# Fitting a nanobody to the tyrosines and acids of a sigma-70 region 4 domain

This site asked a binder to cover aromatic and aliphatic side chains while accommodating the charges among them. Tyrosines offer both a ring for packing and a hydroxyl for hydrogen bonding, whereas carboxylates are costly to take out of water without a partner. The target was a bacterial RNA polymerase sigma factor 70 region 4 type 2 domain-containing protein, and the binder was a nanobody.

Target sequence: MNNETFTRVAEKIRELHSSYADILSLKFFYYYEDEEISRILNITPENVRTRLHRARKSLIRLLSQEQEATNHE

Starting nanobody: QVQLVESGGGLVQAGGSLRLSCAASGFTASDYAMNWFRRAPGKEREFVAAIISIEDRTFYTDSVQGRFTISRDHAKNTVSLQMNSLRPEDTAVYYCAAILRRDGKRSEYWGQGTRVTVSA

Predicted structure:
């Protein structure tokens, strides 16, 4: 991921609900394993996987909305 | 060369305070999650606190929430753990740790640890 893309994604992650922002950051920017994330956030490993899935979908939706707005004008 | 060196441990009475420090060298700690873990006698190492560079968000295990504060000094490349209202069950060796990616691999770096003893 290049520096501009990293910065843009990080900015969009901060716009998400904090629970999604936290888990995405821990997993993808800071390389924690799911078991570690489970302990850090005090949630089950199953919930780590589910929340990551939902957080990724929310991020993708937010990025798509930004791209659509830019293309409009 | 990556190095983490903890300091600030010691003997303290219950209810007292200590401030641990972790000096990082060989990498820019502000780019990574920095952690404190502890190992009590006869127990496995457990997570205590973390700070990440995105908005300096902090995370704490439940048993220390409200009593411990993790912070970092970007200019000095250090991470600190302010421990207040200490209890005998906080007695442990405290480790500073960094998790980072090098050459496409996750790497873990650990300090040697600093001992904290809280007497009743």
């Amino acid at each position: 991921m290049n520096n501009e893309t990293f910065t843009r994604v990080a900015e969009k992650i901060r716009e998400l609900h904090s629970s999604y922002a936290d888990i995405l950051s821990l997993k993808f920017f800071y390389y924690y394993e799911d078991e570690e994330i489970s302990r850090i956030l005090n949630i089950t490993p199953e919930n780590v996987r589910t929340r990551l899935h939902r957080a990724r979908k929310s991020l993708i939706r937010l990025l798509s909305q930004e791209q659509e707005a830019t293309n409009h004008e | 060369q990556v190095q983490l060196v903890e300091s600030g441990g010691g003997l303290v009475q219950a209810g007292g305070s200590l401030r641990l420090s972790c000096a990082a060298s060989g990498f820019t700690a502000s780019d990574y999650a920095m952690n404190w873990f502890r190992r009590a006698p006869g127990k496995e190492r457990e997570f205590v606190a973390a700070i990440i560079s995105i908005e300096d968000r902090t995370f704490y295990t439940d048993s220390v929430q409200g009593r411990f504060t993790i912070s970092r000094d970007h200019a000095k490349n250090t991470v600190s753990l302010q421990m207040n209202s200490l209890r005998p069950e906080d007695t442990a060796v405290y480790y500073c740790a960094a998790i980072l990616r090098r050459d496409g691999k996750r790497s873990e770096y650990w300090g040697q640890g600093t001992r904290v003893t809280v007497s009743a």

The target's helices presented Leu26, Phe29, Tyr30, Ile40 and Leu41 alongside the charged Arg14, Asp22 and Glu36, while its loops supplied Tyr31, Tyr32, Glu33 and Asn42. Residues are numbered sequentially along each chain, without an antibody scheme. All structures and effects on binding were computed, and none was measured. Each mutant was compared with the working design, the best so far, which at first was the starting nanobody.

## 1. Ala50Val

Ala50Val, in CDR2, ranked lower than the starting nanobody. The alanine only grazed target Tyr32, and with valine the complex could not be modelled reliably. There may have been too little room for a branched side chain.

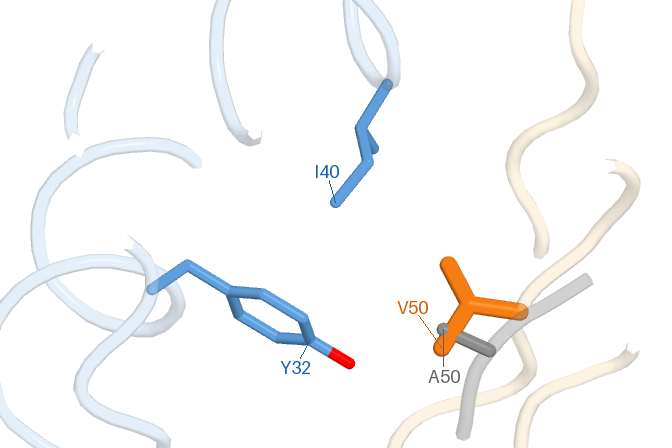
Ala50Val beside target Tyr32 and Ile40, with the old side chain gray, the new one orange and target residues blue. Only one of the repeated predictions is pictured each time, with dashes for its possible hydrogen bonds; some don't hold up in repeat predictions, and the text doesn't count them.

## 2. Phe59Gly

Predicted affinity fell with Phe59Gly. This CDR2 ring had rested against target Asp22, Leu26, Ile40 and Leu41. Removing it presumably uncovered that largely hydrophobic patch, and no convincing binding arrangement emerged.

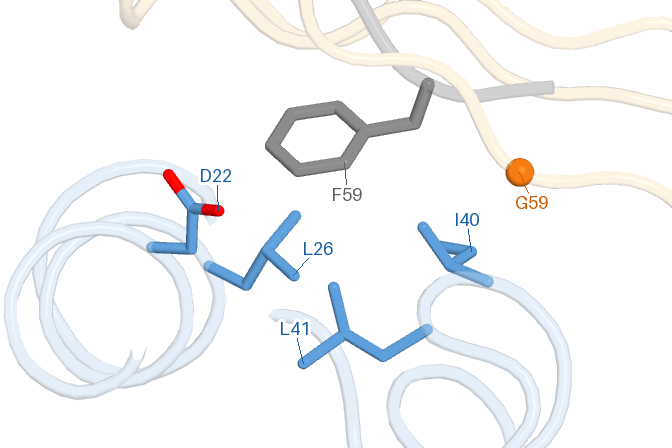
Phe59Gly with target Asp22, Leu26, Ile40 and Leu41.

## 3. Asn35Ser

The CDR1 replacement Asn35Ser was predicted to be harmful. Asparagine both touched target Tyr32 and hydrogen-bonded to it, whereas the mutant's placement was uncertain. Serine is also polar, but may have been too short to reach.

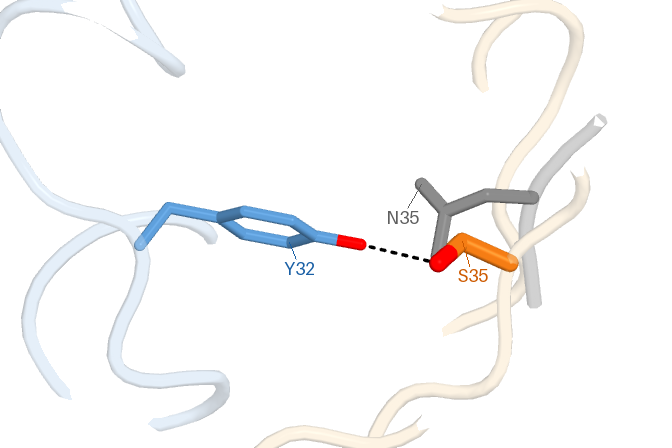
Asn35Ser next to target Tyr32.

## 4. Asn35Leu

Asn35Leu made the nanobody less likely to bind, by the model. Leucine roughly matches asparagine in size but cannot hydrogen-bond to target Tyr32 through its side chain, and it gave no dependable complex. Together with serine, this suggested a need for both polarity and reach.

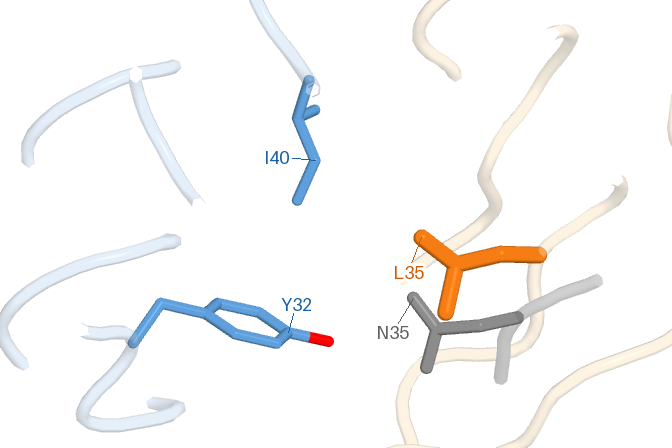
Asn35Leu with target Tyr32 and Ile40.

## 5. Phe59Met

The predicted effect of Phe59Met was negative. Phenylalanine's packing around target Leu26, Ile40 and Leu41 gave way to an uncertain complex. Methionine is hydrophobic but flexible, so the patch probably preferred a broad, rigid ring.

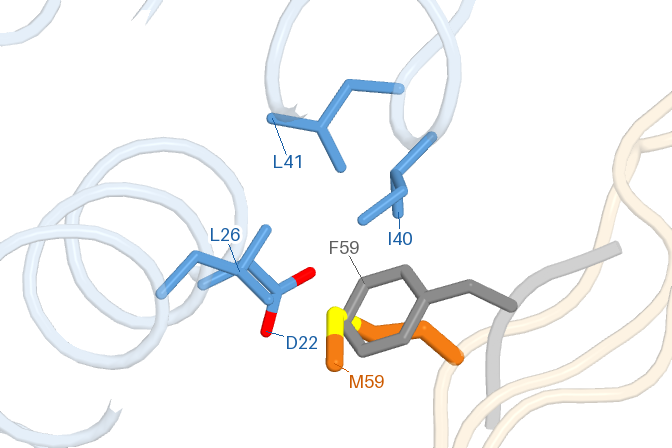
Phe59Met among target Asp22, Leu26, Ile40 and Leu41.

## 6. Arg101Pro

Arg101Pro, in CDR3, ranked higher and became the working design. Both side chains lay against target Tyr31, so the contacts did not explain the gain. Proline restricts the backbone and may have steadied the loop while still offering the tyrosine a nonpolar surface.

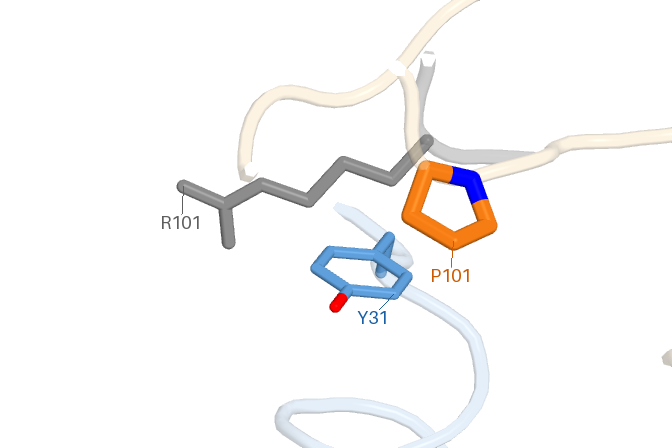
Arg101Pro beside target Tyr31.

## 7. Arg57His

With Arg57His in CDR2, predicted affinity fell below that of the new working design. Arginine had packed against target Asp22 and formed a salt bridge with it, while histidine scarcely reached it. A shorter, mostly neutral side chain was probably a poorer partner for the carboxylate.

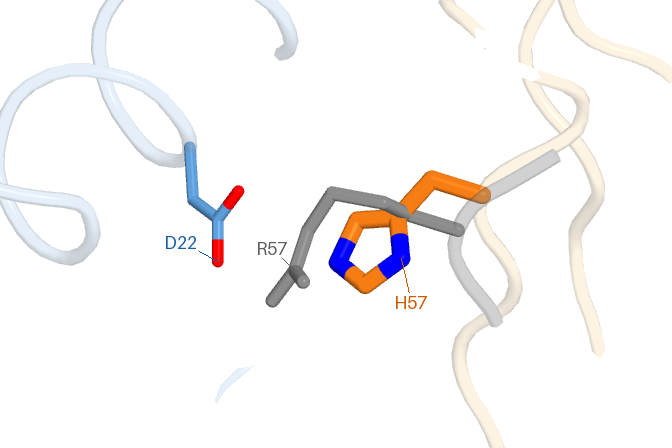
Arg57His with target Asp22.

## 8. Ala50Phe

Ala50Phe was predicted to be very harmful. Where alanine had just brushed target Tyr32, phenylalanine yielded no trustworthy complex. As with valine, crowding seemed likely: a residue that makes little contact can still matter by being small.

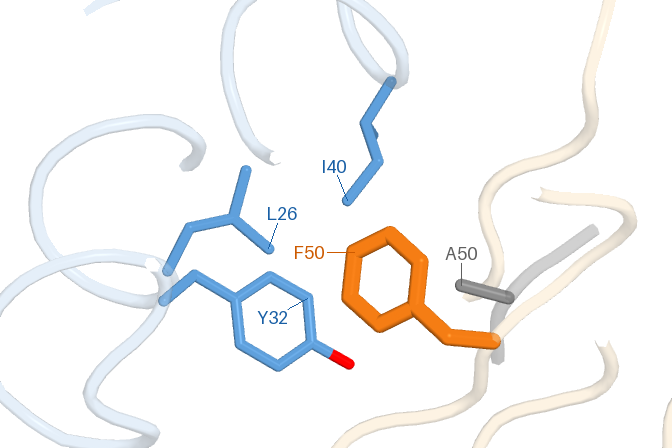
Ala50Phe with target Leu26, Tyr32 and Ile40.

## 9. Arg57Phe

The Arg57Phe mutant ranked far lower. An uncharged ring could not reproduce the salt bridge to target Asp22, and the model failed to place the nanobody with confidence. Leaving that acid without its partner was a plausible cause.

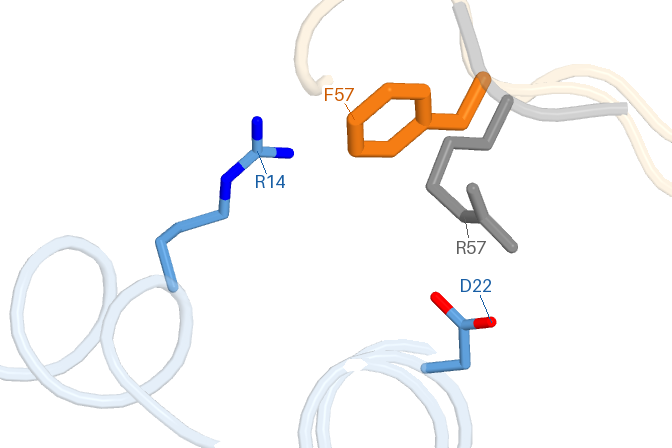
Arg57Phe with target Arg14 and Asp22.

## 10. Ile99Gly

Predicted affinity fell sharply with Ile99Gly. This CDR3 isoleucine had leaned on target Tyr31 and Tyr32, and without it the docking was unreliable. Glycine may have both removed the packing surface and loosened the loop.

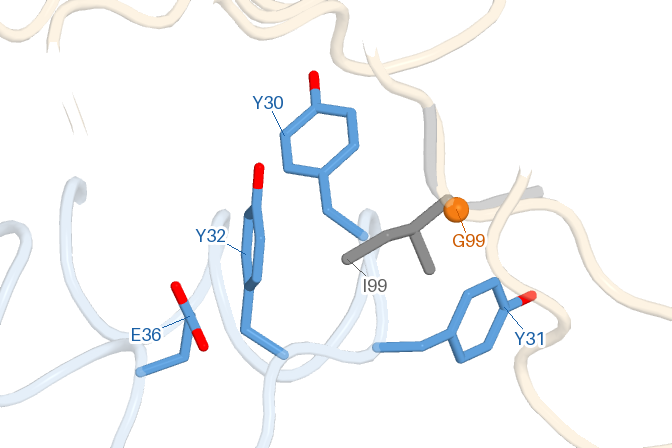
Ile99Gly with target Tyr30, Tyr31, Tyr32 and Glu36.

## 11. Arg57Tyr

Arg57Tyr had a strongly negative predicted effect. It removed the charge that had paired with target Asp22, and no credible complex resulted despite tyrosine's hydroxyl. All three replacements here pointed to a need for arginine's charge, its reach or both.

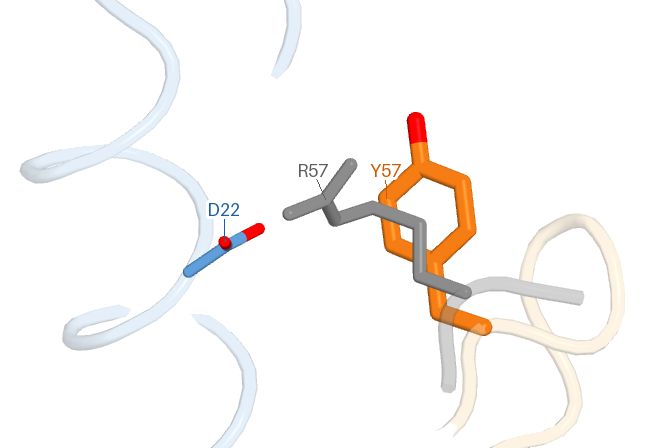
Arg57Tyr beside target Asp22.

## 12. Ile52Trp

By the model, Ile52Trp was much less likely to bind. The CDR2 isoleucine had sat against target Tyr30, but the tryptophan mutant found no well-defined position. The indole was probably too bulky for that space.

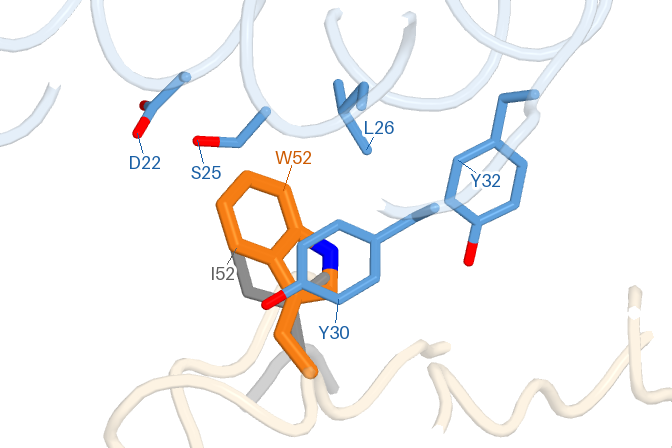
Ile52Trp with target Asp22, Ser25, Leu26, Tyr30 and Tyr32.

## 13. Arg106Ile

Arg106Ile, in CDR3, ranked far below the working design. Arginine had formed salt bridges with target Glu33 and Glu36 and a hydrogen bond to the backbone of target Tyr31. An isoleucine side chain can make none of these, which likely explained why the predicted complex became uncertain.

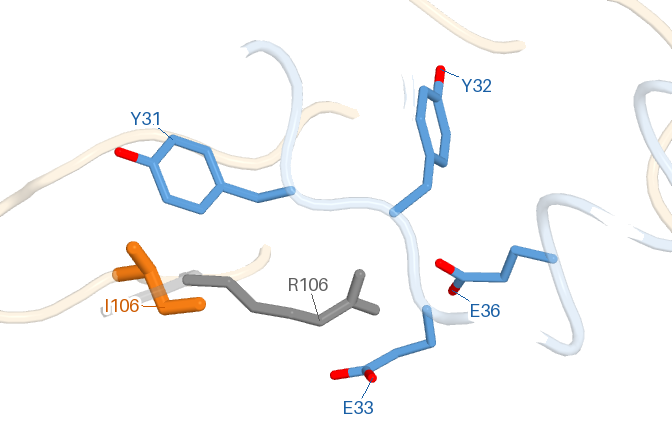
Arg106Ile laid onto the working design's pose, with target Tyr31, Tyr32, Glu33 and Glu36.

## 14. Ala33Phe

The CDR1 replacement Ala33Phe was predicted to be severely harmful. Alanine had nestled against target Tyr30 and Tyr32, whereas phenylalanine gave no reliable fit. Space that suited a methyl group apparently could not take a ring.

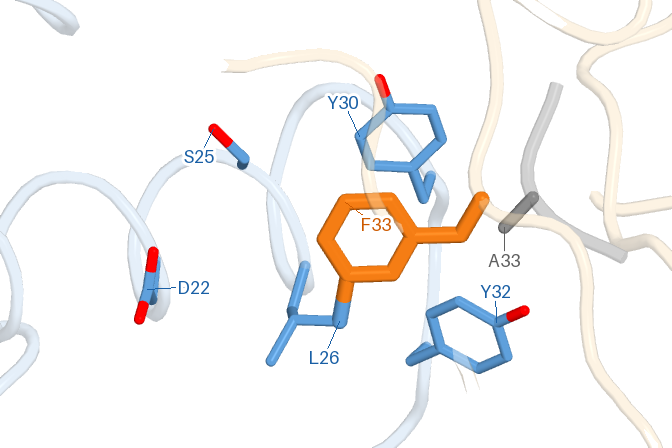
Ala33Phe with target Asp22, Ser25, Leu26, Tyr30 and Tyr32.

## 15. Glu55Gly

Predicted affinity rose greatly with Glu55Gly, which joined Arg101Pro in the working design. This CDR2 glutamate had formed a salt bridge with target Arg14 in the starting complex, but held no consistent contact once Pro101 was present. Glycine only skimmed that arginine.

Elsewhere, nanobody Ile54 gained packing against target Ser25, and the nanobody's own Tyr32 met target Tyr31, while nanobody Ser53 lost a side-chain hydrogen bond to target Tyr30. Shedding an unpaired charge, or gaining glycine's backbone freedom, may have let the loop settle more favorably.

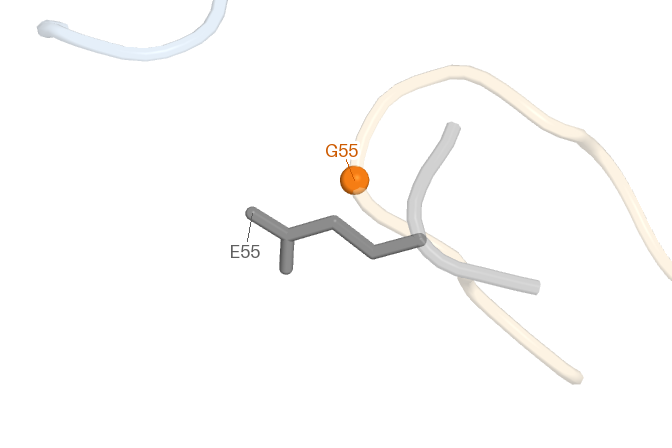
Glu55Gly, with no target residue near enough to be drawn.

## 16. Phe59Trp

Phe59Trp was predicted to be harmless, ranking about level with the working design, and was not kept. Tryptophan covered target Asp22, Leu26, Ile40 and Leu41 as phenylalanine had, although the hydrogen bond from nanobody Asp62 to target Asn42 disappeared. Set beside glycine and methionine, this supported a preference for an aromatic side chain.

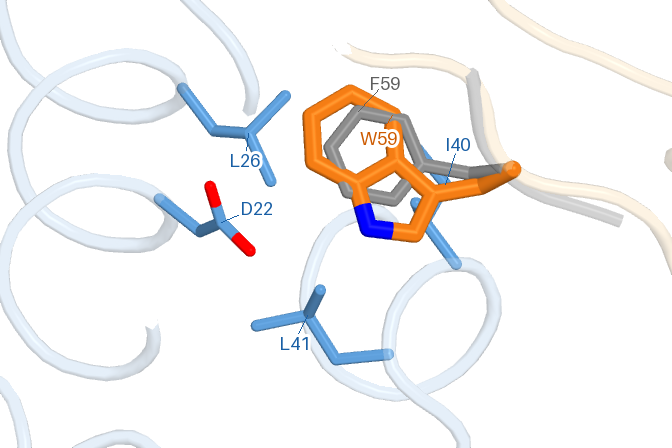
Phe59Trp with target Asp22, Leu26, Ile40 and Leu41.

## 17. Leu100Gly

The predicted effect of Leu100Gly, in CDR3, was positive, and the replacement was kept. Leucine had made no lasting contact, and glycine touched target Tyr30 only lightly. Nanobody Tyr32 and Ile99 stopped packing against target Tyr31, and nanobody Asn35 kept only its hydrogen bond to target Tyr32. These changes did not account for the gain, though the loop may have relaxed.

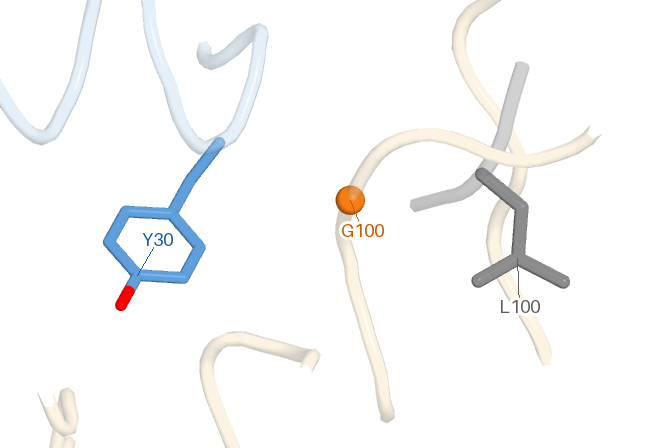
Leu100Gly near target Tyr30.

## The resulting nanobody

The best design was Glu55Gly/Leu100Gly/Arg101Pro, which ranked far higher than the start and had a confidently predicted interface.

Final sequence: QVQLVESGGGLVQAGGSLRLSCAASGFTASDYAMNWFRRAPGKEREFVAAIISIGDRTFYTDSVQGRFTISRDHAKNTVSLQMNSLRPEDTAVYYCAAIGPRDGKRSEYWGQGTRVTVSA

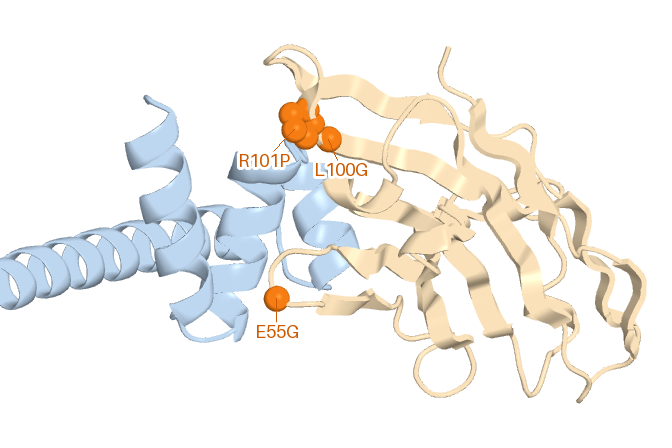
The whole final complex, with the target pale blue, the nanobody pale orange and the Glu55Gly/Leu100Gly/Arg101Pro replacements as orange spheres.

## What this target wants from a binder

The predictions favored a close fit of modest side chains around target Tyr30, Tyr31 and Tyr32. On the nanobody, that meant small Ala33 and Ala50, aliphatic Ile52 and Ile99, and the hydrogen-bonding amide of Asn35. Position 59 did best with an aromatic ring over the patch around target Ile40 and Leu41. The acids called for long, positive partners: nanobody Arg57 for target Asp22, and nanobody Arg106 for target Glu36.

In the final model, nanobody Ser53 and Ile54 also made backbone hydrogen bonds to target Tyr30, and framework residues Phe47 and Asp62 met target Ile40 and Asn42, respectively. None of those nanobody positions was varied.

The predicted gains came from glycine at nanobody positions 55 and 100 and proline at 101, probably through loop shape more than direct contact. The predictions argued against adding bulk at 33, 50 or 52, stripping the side chain from 59 or 99, giving up the amide at 35, or neutralizing the arginines at 57 and 106.